# Reading a nanobody interface on a penicillinase repressor

The nanobody in this tutorial covers a patch of helices, strands and loops on a penicillinase repressor from Gammaproteobacteria. The surface mixes aromatic rings, charged side chains and exposed backbone.

Target sequence: MIRKRSSSNILPNTLGELELLVLEALWQQPHLDAKMVCSRIPSHKQPSLNTVQSTLERLYKKGLVDRIKNGHAYSYFTSVSRSNLLGRLMGDVIHLLHDGRLETILSSFVNVAADLDERSLNDLEALIARKKRELGEGEGER

Starting nanobody: EVQLVESGGRLVRTGGSLRLSCAASGRGFSSYNMGWFRQAPGKEREVVAAIYAVHGVTWHADFVKGRFTISRDNAKNTVYLQMNSLKPEDTAVYYCAAATGPPKESFVGYWGQGTQVTVSS

Predicted complex (target, then binder):
Amino acid sequence: MIRKRSSSNILPNTLGELELLVLEALWQQPHLDAKMVCSRIPSHKQPSLNTVQSTLERLYKKGLVDRIKNGHAYSYFTSVSRSNLLGRLMGDVIHLLHDGRLETILSSFVNVAADLDERSLNDLEALIARKKRELGEGEGER
Amino acid sequence: EVQLVESGGRLVRTGGSLRLSCAASGRGFSSYNMGWFRQAPGKEREVVAAIYAVHGVTWHADFVKGRFTISRDNAKNTVYLQMNSLKPEDTAVYYCAAATGPPKESFVGYWGQGTQVTVSS
């Protein structure tokens, strides 16, 4: 099959390390301009101001940050929470790799949680129980 | 999943004020970015104002800046649009919207049915 460009990236919509560092800065505090974002990135990874500006533009185009013009420069803020972004990324991975078997996905998450910490299984069980109560309460209408 | 119901649209005179409400039902209201859109006859629907879940940042379109104010009350699962100094060109159906990203039409997951605002000269 002839395609003009090949990409080895199996996970579409992935975020680079710098994009994540920029998002982390903006989750800590909104309304940062590019210089302020740059100053919040660890010094051993600190990119040029131009690179931070490019990264903010990419995040803006992806809908992960938004901006307001403040005098001569934009100030930026995130348009998604960490939990919403994680859910979006997990959904993309599931959609790409899912073989149509929900059990496969659930089993994989349970195994990962168990490998991290045995107490993670208890935390997962509590989250499931809480979610069931929330769904049951939402269905209380006739 | 979220259901949105707008209220408060009515006929008002030029220069008047009006407050729209959007009541949300369902879980997770506090995690959505909320927006008000409007659609005048013969025009495309356009974003008027937005309020973001993270840090409560607000944004207003230039054509309403200084006149309209969006706010939210997470305890009541309600979004408001305070509309002051109304002009005839503000006449439109106003829609409440919930999004998981920027409150732009392509990111909206849930729409209300709309409430009519008419501003007489």

Everything said here about binding, structures and outcomes alike, is computed rather than measured. Numbering runs sequentially along each chain, without an antibody scheme. Each mutant is made from the baseline, the best design so far. Swapped residues always belong to the nanobody, and the residues they touch belong to the target.

## V57I, P102R and P103M

In CDR2, Val57 rests on target Phe77. In CDR3, Pro102 lies against Gly63 and Ser79, while Pro103 has no lasting partner. What do V57I, P102R and P103M do?

Predicted affinity increases greatly, and this mutant becomes the baseline. Ile57 adds Pro30 and His31 to its contacts. Arg102 hydrogen-bonds to Tyr60's side chain and backbone, packs along Gly63, Val65 and Asp66, and bonds through its own backbone to Gly63 and Ser79. Met103 grazes Asp66, and the nanobody's Phe107 settles on Lys62 and Gly63. Fuller packing and new hydrogen bonds probably both contribute.

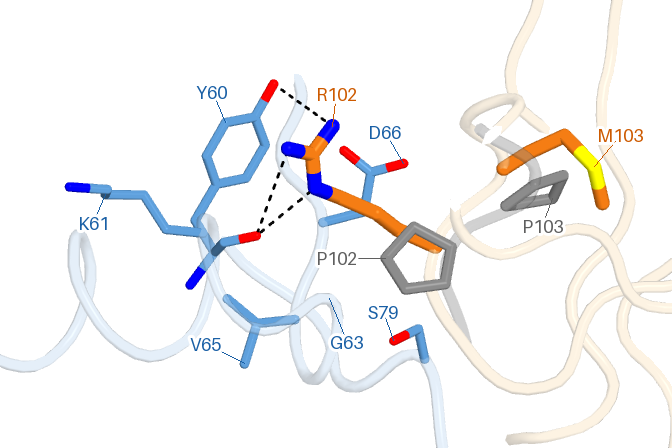
P102R and P103M near target Tyr60, Gly63 and Asp66, with old side chains gray, new ones orange and target residues blue. Each close-up shows one of several predicted models, with close polar atoms joined by dashes; the text goes by what most predictions agree on, which may be fewer bonds.

## S31I, W59N and R102L

Ser31 in CDR1 bonds through its backbone to target Asn84, Trp59 in CDR2 brushes Arg67 and Ile68, and Arg102 holds Tyr60. How do S31I, W59N and R102L fare?

Predicted affinity is essentially unchanged, so the baseline stays. Leu102 loses the Tyr60 hydrogen bonds but retains both backbone bonds and most packing. Ile31 only skims Asn84, while Asn59 bonds to Asp66 and the Arg67 backbone. Either arginine's polar tip is dispensable or Asn59 compensates.

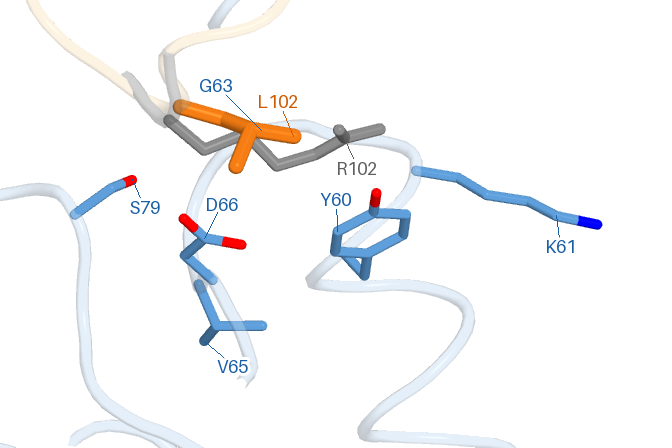
R102L beside target Tyr60, Gly63 and Asp66.

## G101W, R102H and F107K

Within CDR3, Gly101 lightly touches target Gly63, Ser79, Val80 and Arg88, Arg102 bonds to Tyr60, and Phe107 covers Lys62 and Gly63. What follows from G101W, R102H and F107K?

The mutant is far inferior by the score. Trp101 packs widely, reaching Leu64 and Leu85, but His102 trades the Tyr60 bonds for one to the Val65 backbone, and Lys107 merely grazes Lys61. Replacing a ring with a positive charge beside target lysines may be costly.

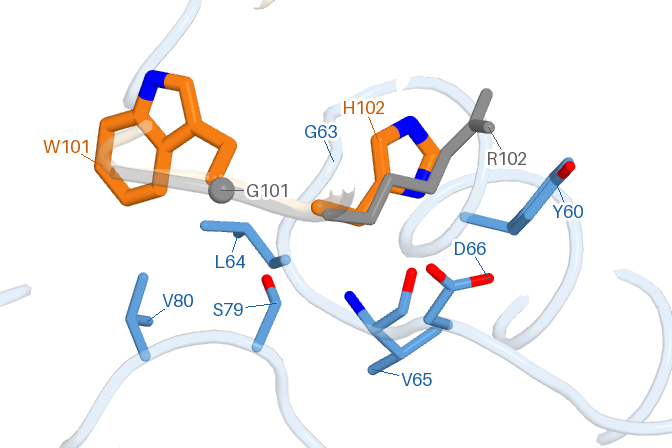
R102H and G101W among target Tyr60, Leu64, Val65 and Val80.

## Y52N, H55Y and V108T

In CDR2, Tyr52 bonds to target Asp66 and lies against Phe77 and Ser79, while His55 meets Trp27 and Pro30. Val108 in CDR3 has no stable contact. Where do Y52N, H55Y and V108T lead?

Predicted affinity decreases sharply. The nanobody shifts, with Asn52 and Tyr55 both bonding to Thr78 and Thr108 still unengaged. Losing the Asp66 bond, along with packing at Lys62, plausibly outweighs the gains.

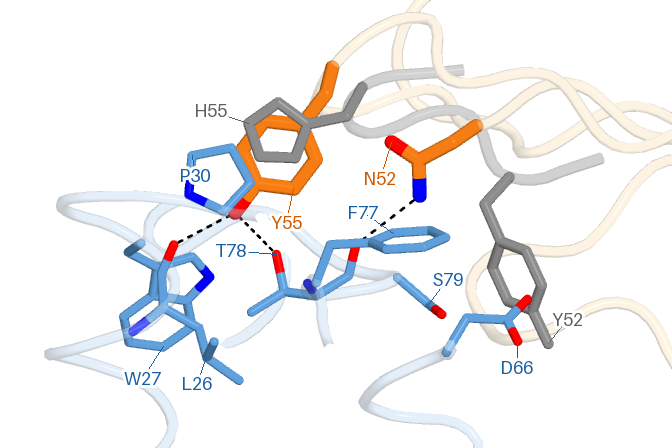
H55Y and Y52N near target Pro30, Asp66, Phe77 and Thr78.

## V54A, G101L and R102P

Val54 in CDR2 sits on target Val80 and Ser81, Gly101 skims Arg88, and Arg102 pairs backbones with Gly63. How does the design respond to V54A, G101L and R102P?

By the model, it is much less likely to bind. No reliable placement emerges, so contacts cannot explain the result. Proline lacks a backbone NH, which could prevent the pairing with Gly63.

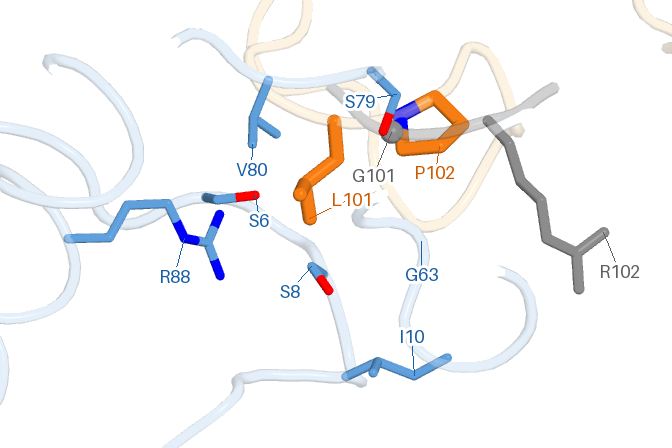
R102P and G101L with target Gly63, Ser79 and Arg88.

## Y52L, R102W and F107N

Tyr52 bonds to target Asp66, Arg102 bonds to Tyr60, and Phe107 leans on Lys62. What happens with Y52L, R102W and F107N?

A large decrease in predicted affinity follows, and the complex has no trustworthy geometry. Chemistry suggests one cause: leucine cannot supply tyrosine's hydrogen bond.

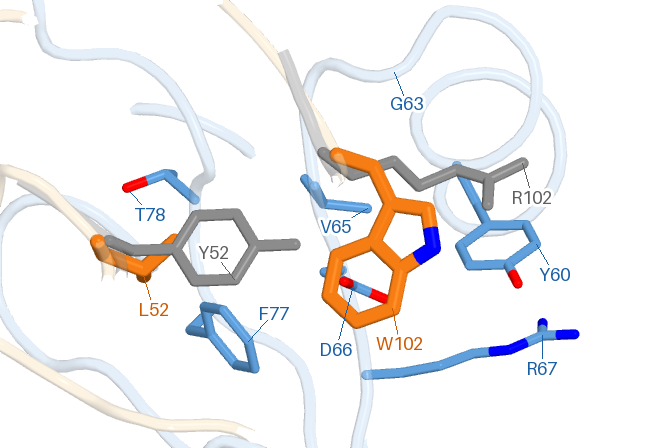
R102W and Y52L overlaid near target Tyr60, Asp66 and Phe77.

## V54K, H55K and R102E

Val54 touches target Val80, His55 bonds to the Trp27 backbone, and Arg102 lies alongside Asp66. What do the charges of V54K, H55K and R102E bring?

This mutant is much inferior by the score, and its position is uncertain. Glutamate might repel Asp66, and adjacent lysines may suit the largely uncharged patch around Val80 poorly.

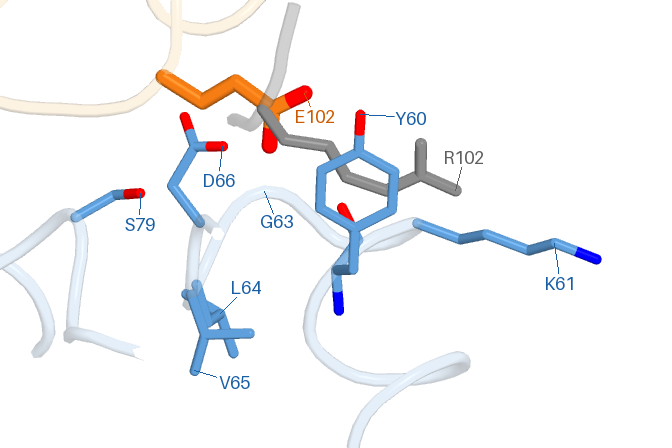
R102E beside target Tyr60, Lys61 and Asp66.

## Y52H, H55Y and G101L

Tyr52 spans target Asp66, Phe77 and Ser79, His55 rests on Trp27 and Pro30, and Gly101 brushes Gly63. How do Y52H, H55Y and G101L compare?

Binding becomes far less likely, by the model, with no dependable structure to inspect. The shorter histidine may fail to reach Asp66, though no swap is isolated.

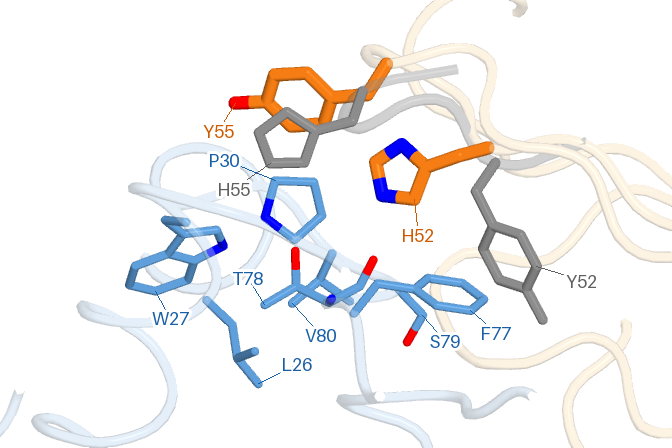
H55Y and Y52H overlaid near target Trp27, Pro30 and Phe77.

## R102A, M103P and G109L

Arg102 stretches across target Tyr60, Val65 and Asp66, Met103 grazes Asp66, and Gly109, also in CDR3, has no regular partner. What comes of R102A, M103P and G109L?

Predicted affinity decreases steeply. Ala102 keeps both backbone bonds but packs only against Gly63, while Pro103 and Leu109 add no contacts. Since the Leu102 mutant holds level, side-chain packing here probably matters, although altered loop shape could also contribute.

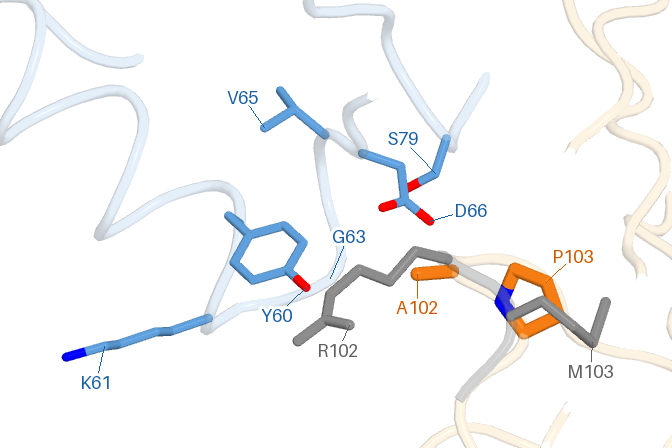
R102A and M103P near target Tyr60, Gly63 and Asp66.

## V54H, T58I and G101L

Val54 lies on target Val80 and Ser81, Thr58 in CDR2 just reaches Ile68, and Gly101 skims Gly63 and Arg88. What is the effect of V54H, T58I and G101L?

The mutant is superior by the score, and all three swaps enter the baseline. In a shifted pose, His54 packs from Thr78 through Ser81, bonding to Thr78 and the Val80 backbone. Leu101 presses on Gly63 and Arg88, while Ile58 remains marginal. The nanobody's His55 leaves Trp27 and Pro30 for Phe77 and the Thr78 backbone, and its Trp59 bonds to the Arg67 backbone. Together these gains seem to outweigh Arg102's lost bond to Ser79.

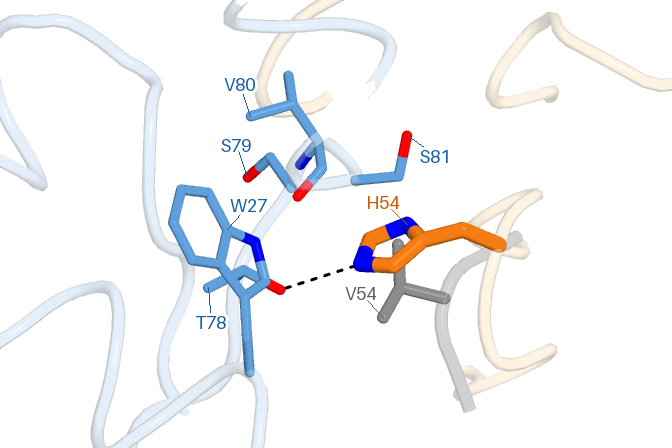
V54H beside target Thr78, Val80 and Ser81.

## H54G, I57V and L101G

His54 now bonds to target Thr78 and Val80, Ile57 covers Pro30, His31 and Phe77, and Leu101 meets Arg88. What do the smaller residues of H54G, I57V and L101G change?

Predicted affinity decreases, and the baseline stands. Gly54 disengages, Val57 misses Pro30, and Gly101 makes only glancing contact. The nanobody shifts, returning its His55 to Trp27 and breaking a bond between its Thr100 and Arg88. The smaller residues probably leave the interface underfilled.

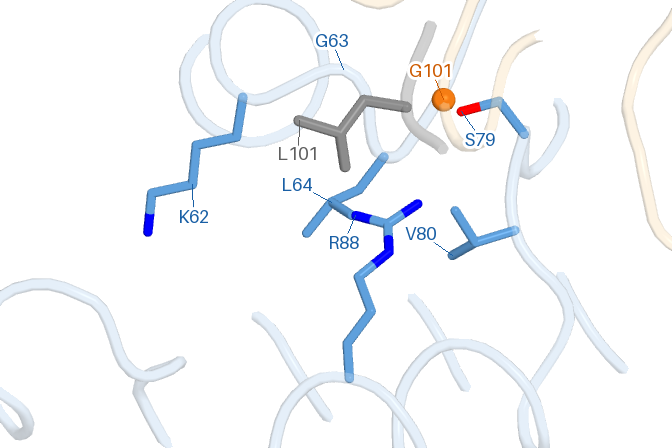
L101G near target Gly63, Val80 and Arg88.

## H54V, H55L and I57Y

His54 and His55 both bond to target Thr78, while Ile57 sits against Pro30, His31 and Phe77. How does CDR2 take H54V, H55L and I57Y?

By the score, the result is far inferior. The loop is displaced: Leu55 and, faintly, Val54 meet Asp92, and Tyr57 finds no consistent partner. Removing both histidines likely costs the polar bonds that position CDR2.

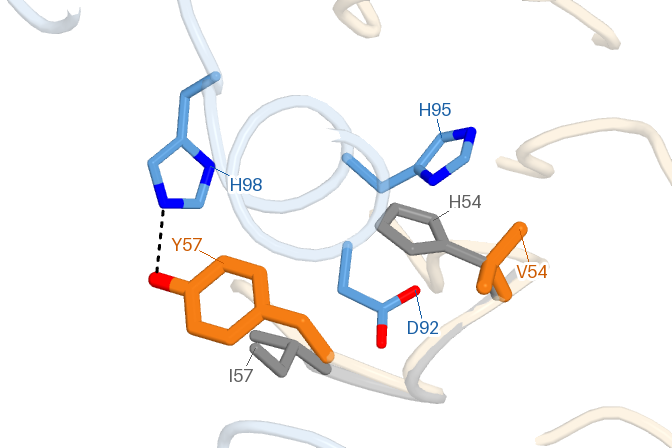
H54V and I57Y with target Asp92, His95 and His98.

## H54S, I58T and R102P

His54 follows the target from Thr78 to Ser81, Ile58 brushes Ile68, and Arg102 bonds to Tyr60 and Gly63. What about H54S, I58T and R102P?

The model rates this mutant much less likely to bind and cannot place it reliably. Serine's short reach and proline's missing NH are possible causes.

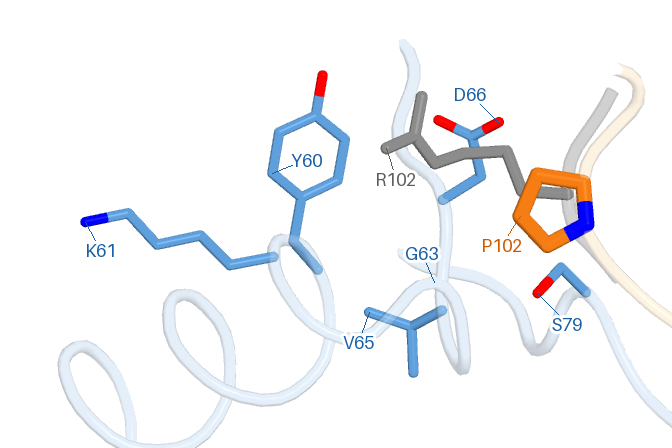
R102P beside target Tyr60, Gly63 and Val65.

## S31A, Y52W and F107Y

Ser31 now barely reaches target Asn84, Tyr52 bonds to Asp66, and Phe107 covers Lys62 and Gly63. Which way do S31A, Y52W and F107Y move the prediction?

Predicted affinity decreases greatly. Yet all three positions retain their partners, and Tyr107 adds a bond to the Lys61 backbone. The pose shifts, separating the nanobody's Ile57 from Pro30 and breaking its Trp59 bond to Arg67, but other contacts form. The contacts do not readily explain so large a drop.

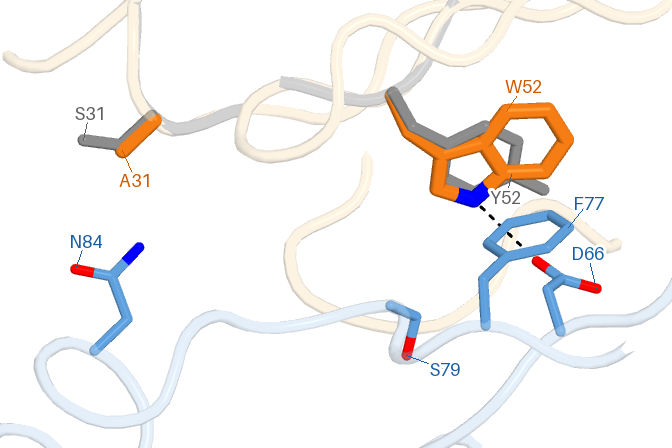
Y52W and S31A near target Asp66, Phe77 and Asn84.

## N33T, Y52I and R102M

Asn33 in CDR1 bonds to the target's Ser79 backbone, Tyr52 to Asp66, and Arg102 to Tyr60. How do N33T, Y52I and R102M perform?

They leave the design far inferior by the score, without a credible bound arrangement. Disturbing three hydrogen-bonding side chains at once may be too much.

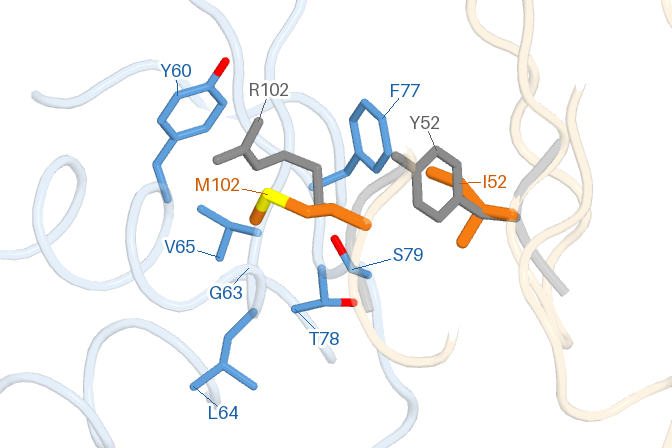
R102M and Y52I overlaid near target Tyr60, Phe77 and Ser79.

## H54Y, L101N and F107E

His54 bonds to target Thr78 and Val80, Leu101 rests on Gly63 and Arg88, and Phe107 lies against Lys62. What results from H54Y, L101N and F107E?

Binding is much less likely, by the model. Tyr54 touches Trp27 and Ser81 without histidine's bonds, and Asn101 bonds to Arg88 as the nanobody's Thr100 lets go. Glu107 finds no stable contact despite nearby target lysines, suggesting that this spot rewards packing over charge pairing.

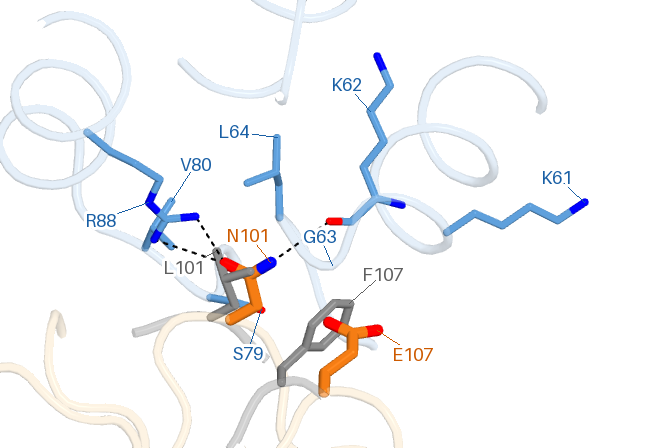
L101N and F107E near target Lys62, Gly63 and Arg88.

## N33D, W59P and R102F

Asn33, Trp59 and Arg102 bond to the target backbone at Ser79, Arg67 and Tyr60, respectively. Where do N33D, W59P and R102F leave the design?

Predicted affinity decreases heavily, and the binding geometry is unresolved. None of the new side chains normally donates a hydrogen bond, which may matter opposite exposed backbone carbonyls.

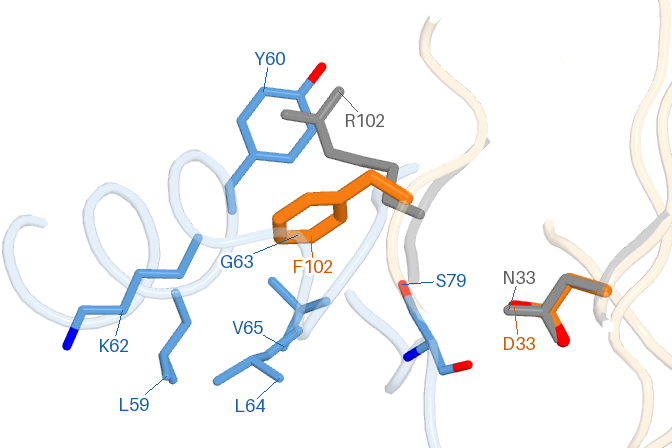
R102F and N33D overlaid near target Tyr60, Gly63 and Ser79.

## H55M, I57Y and F107D

His55 engages target Phe77 and Thr78, Ile57 touches Pro30, His31 and Phe77, and Phe107 covers Lys62 and Gly63. What do H55M, I57Y and F107D yield?

This mutant is inferior by the score and is set aside. Met55 disengages, Tyr57 misses His31, and Asp107 only brushes Gly63. The nanobody's His54 also loses its Val80 bond, so both loops probably sit less snugly.

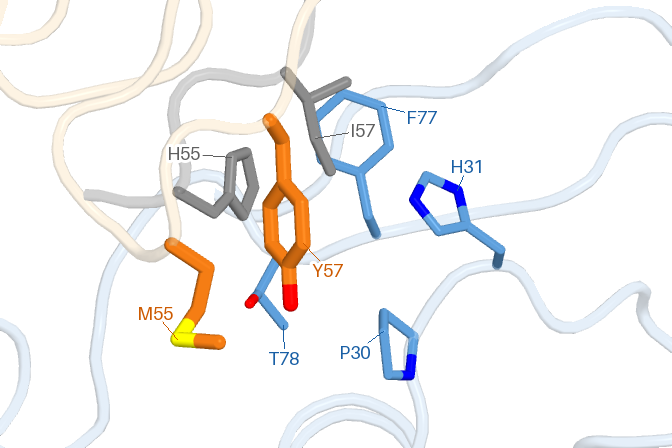
I57Y and H55M beside target Pro30, His31, Phe77 and Thr78.

## What this target wants from a binder

The best design carries V57I, P102R and P103M together with V54H, T58I and G101L. Its predicted affinity is far above that of the start, and its interface is modelled with confidence.

Final nanobody: EVQLVESGGRLVRTGGSLRLSCAASGRGFSSYNMGWFRQAPGKEREVVAAIYAHHGIIWHADFVKGRFTISRDNAKNTVYLQMNSLKPEDTAVYYCAAATLRMKESFVGYWGQGTQVTVSS

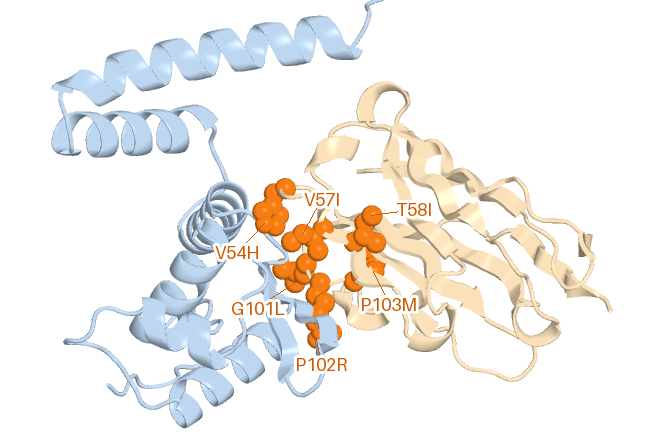
The whole final complex, with the target pale blue, the nanobody pale orange and side chains that differ from the start as orange spheres.

Because the swaps come in groups, preferences at single positions are inferences. In CDR2, the predictions favor rings that both pack and hydrogen-bond: Tyr52 against target Asp66 and Phe77, and histidines at 54 and 55 along target Phe77 to Ser81. Nonpolar Ile57 suits the patch at target Pro30, His31 and Phe77, while the nanobody's Asn33 and Trp59 bond to exposed backbone.

In CDR3, they favor a residue at 102 that pairs backbones with target Gly63 and reaches Tyr60, as arginine does, with leucine a possible alternative. Thr100 and Leu101 engage target Arg88, and Phe107 supplies a nonpolar ring for Lys62 and Gly63.

The predictions disfavor combinations that replace Tyr52 or His55, put a charge at 107, or place proline, alanine, glutamate or an aromatic residue at 102. Added contacts alone do not ensure higher predicted affinity, especially when existing ones are lost in exchange.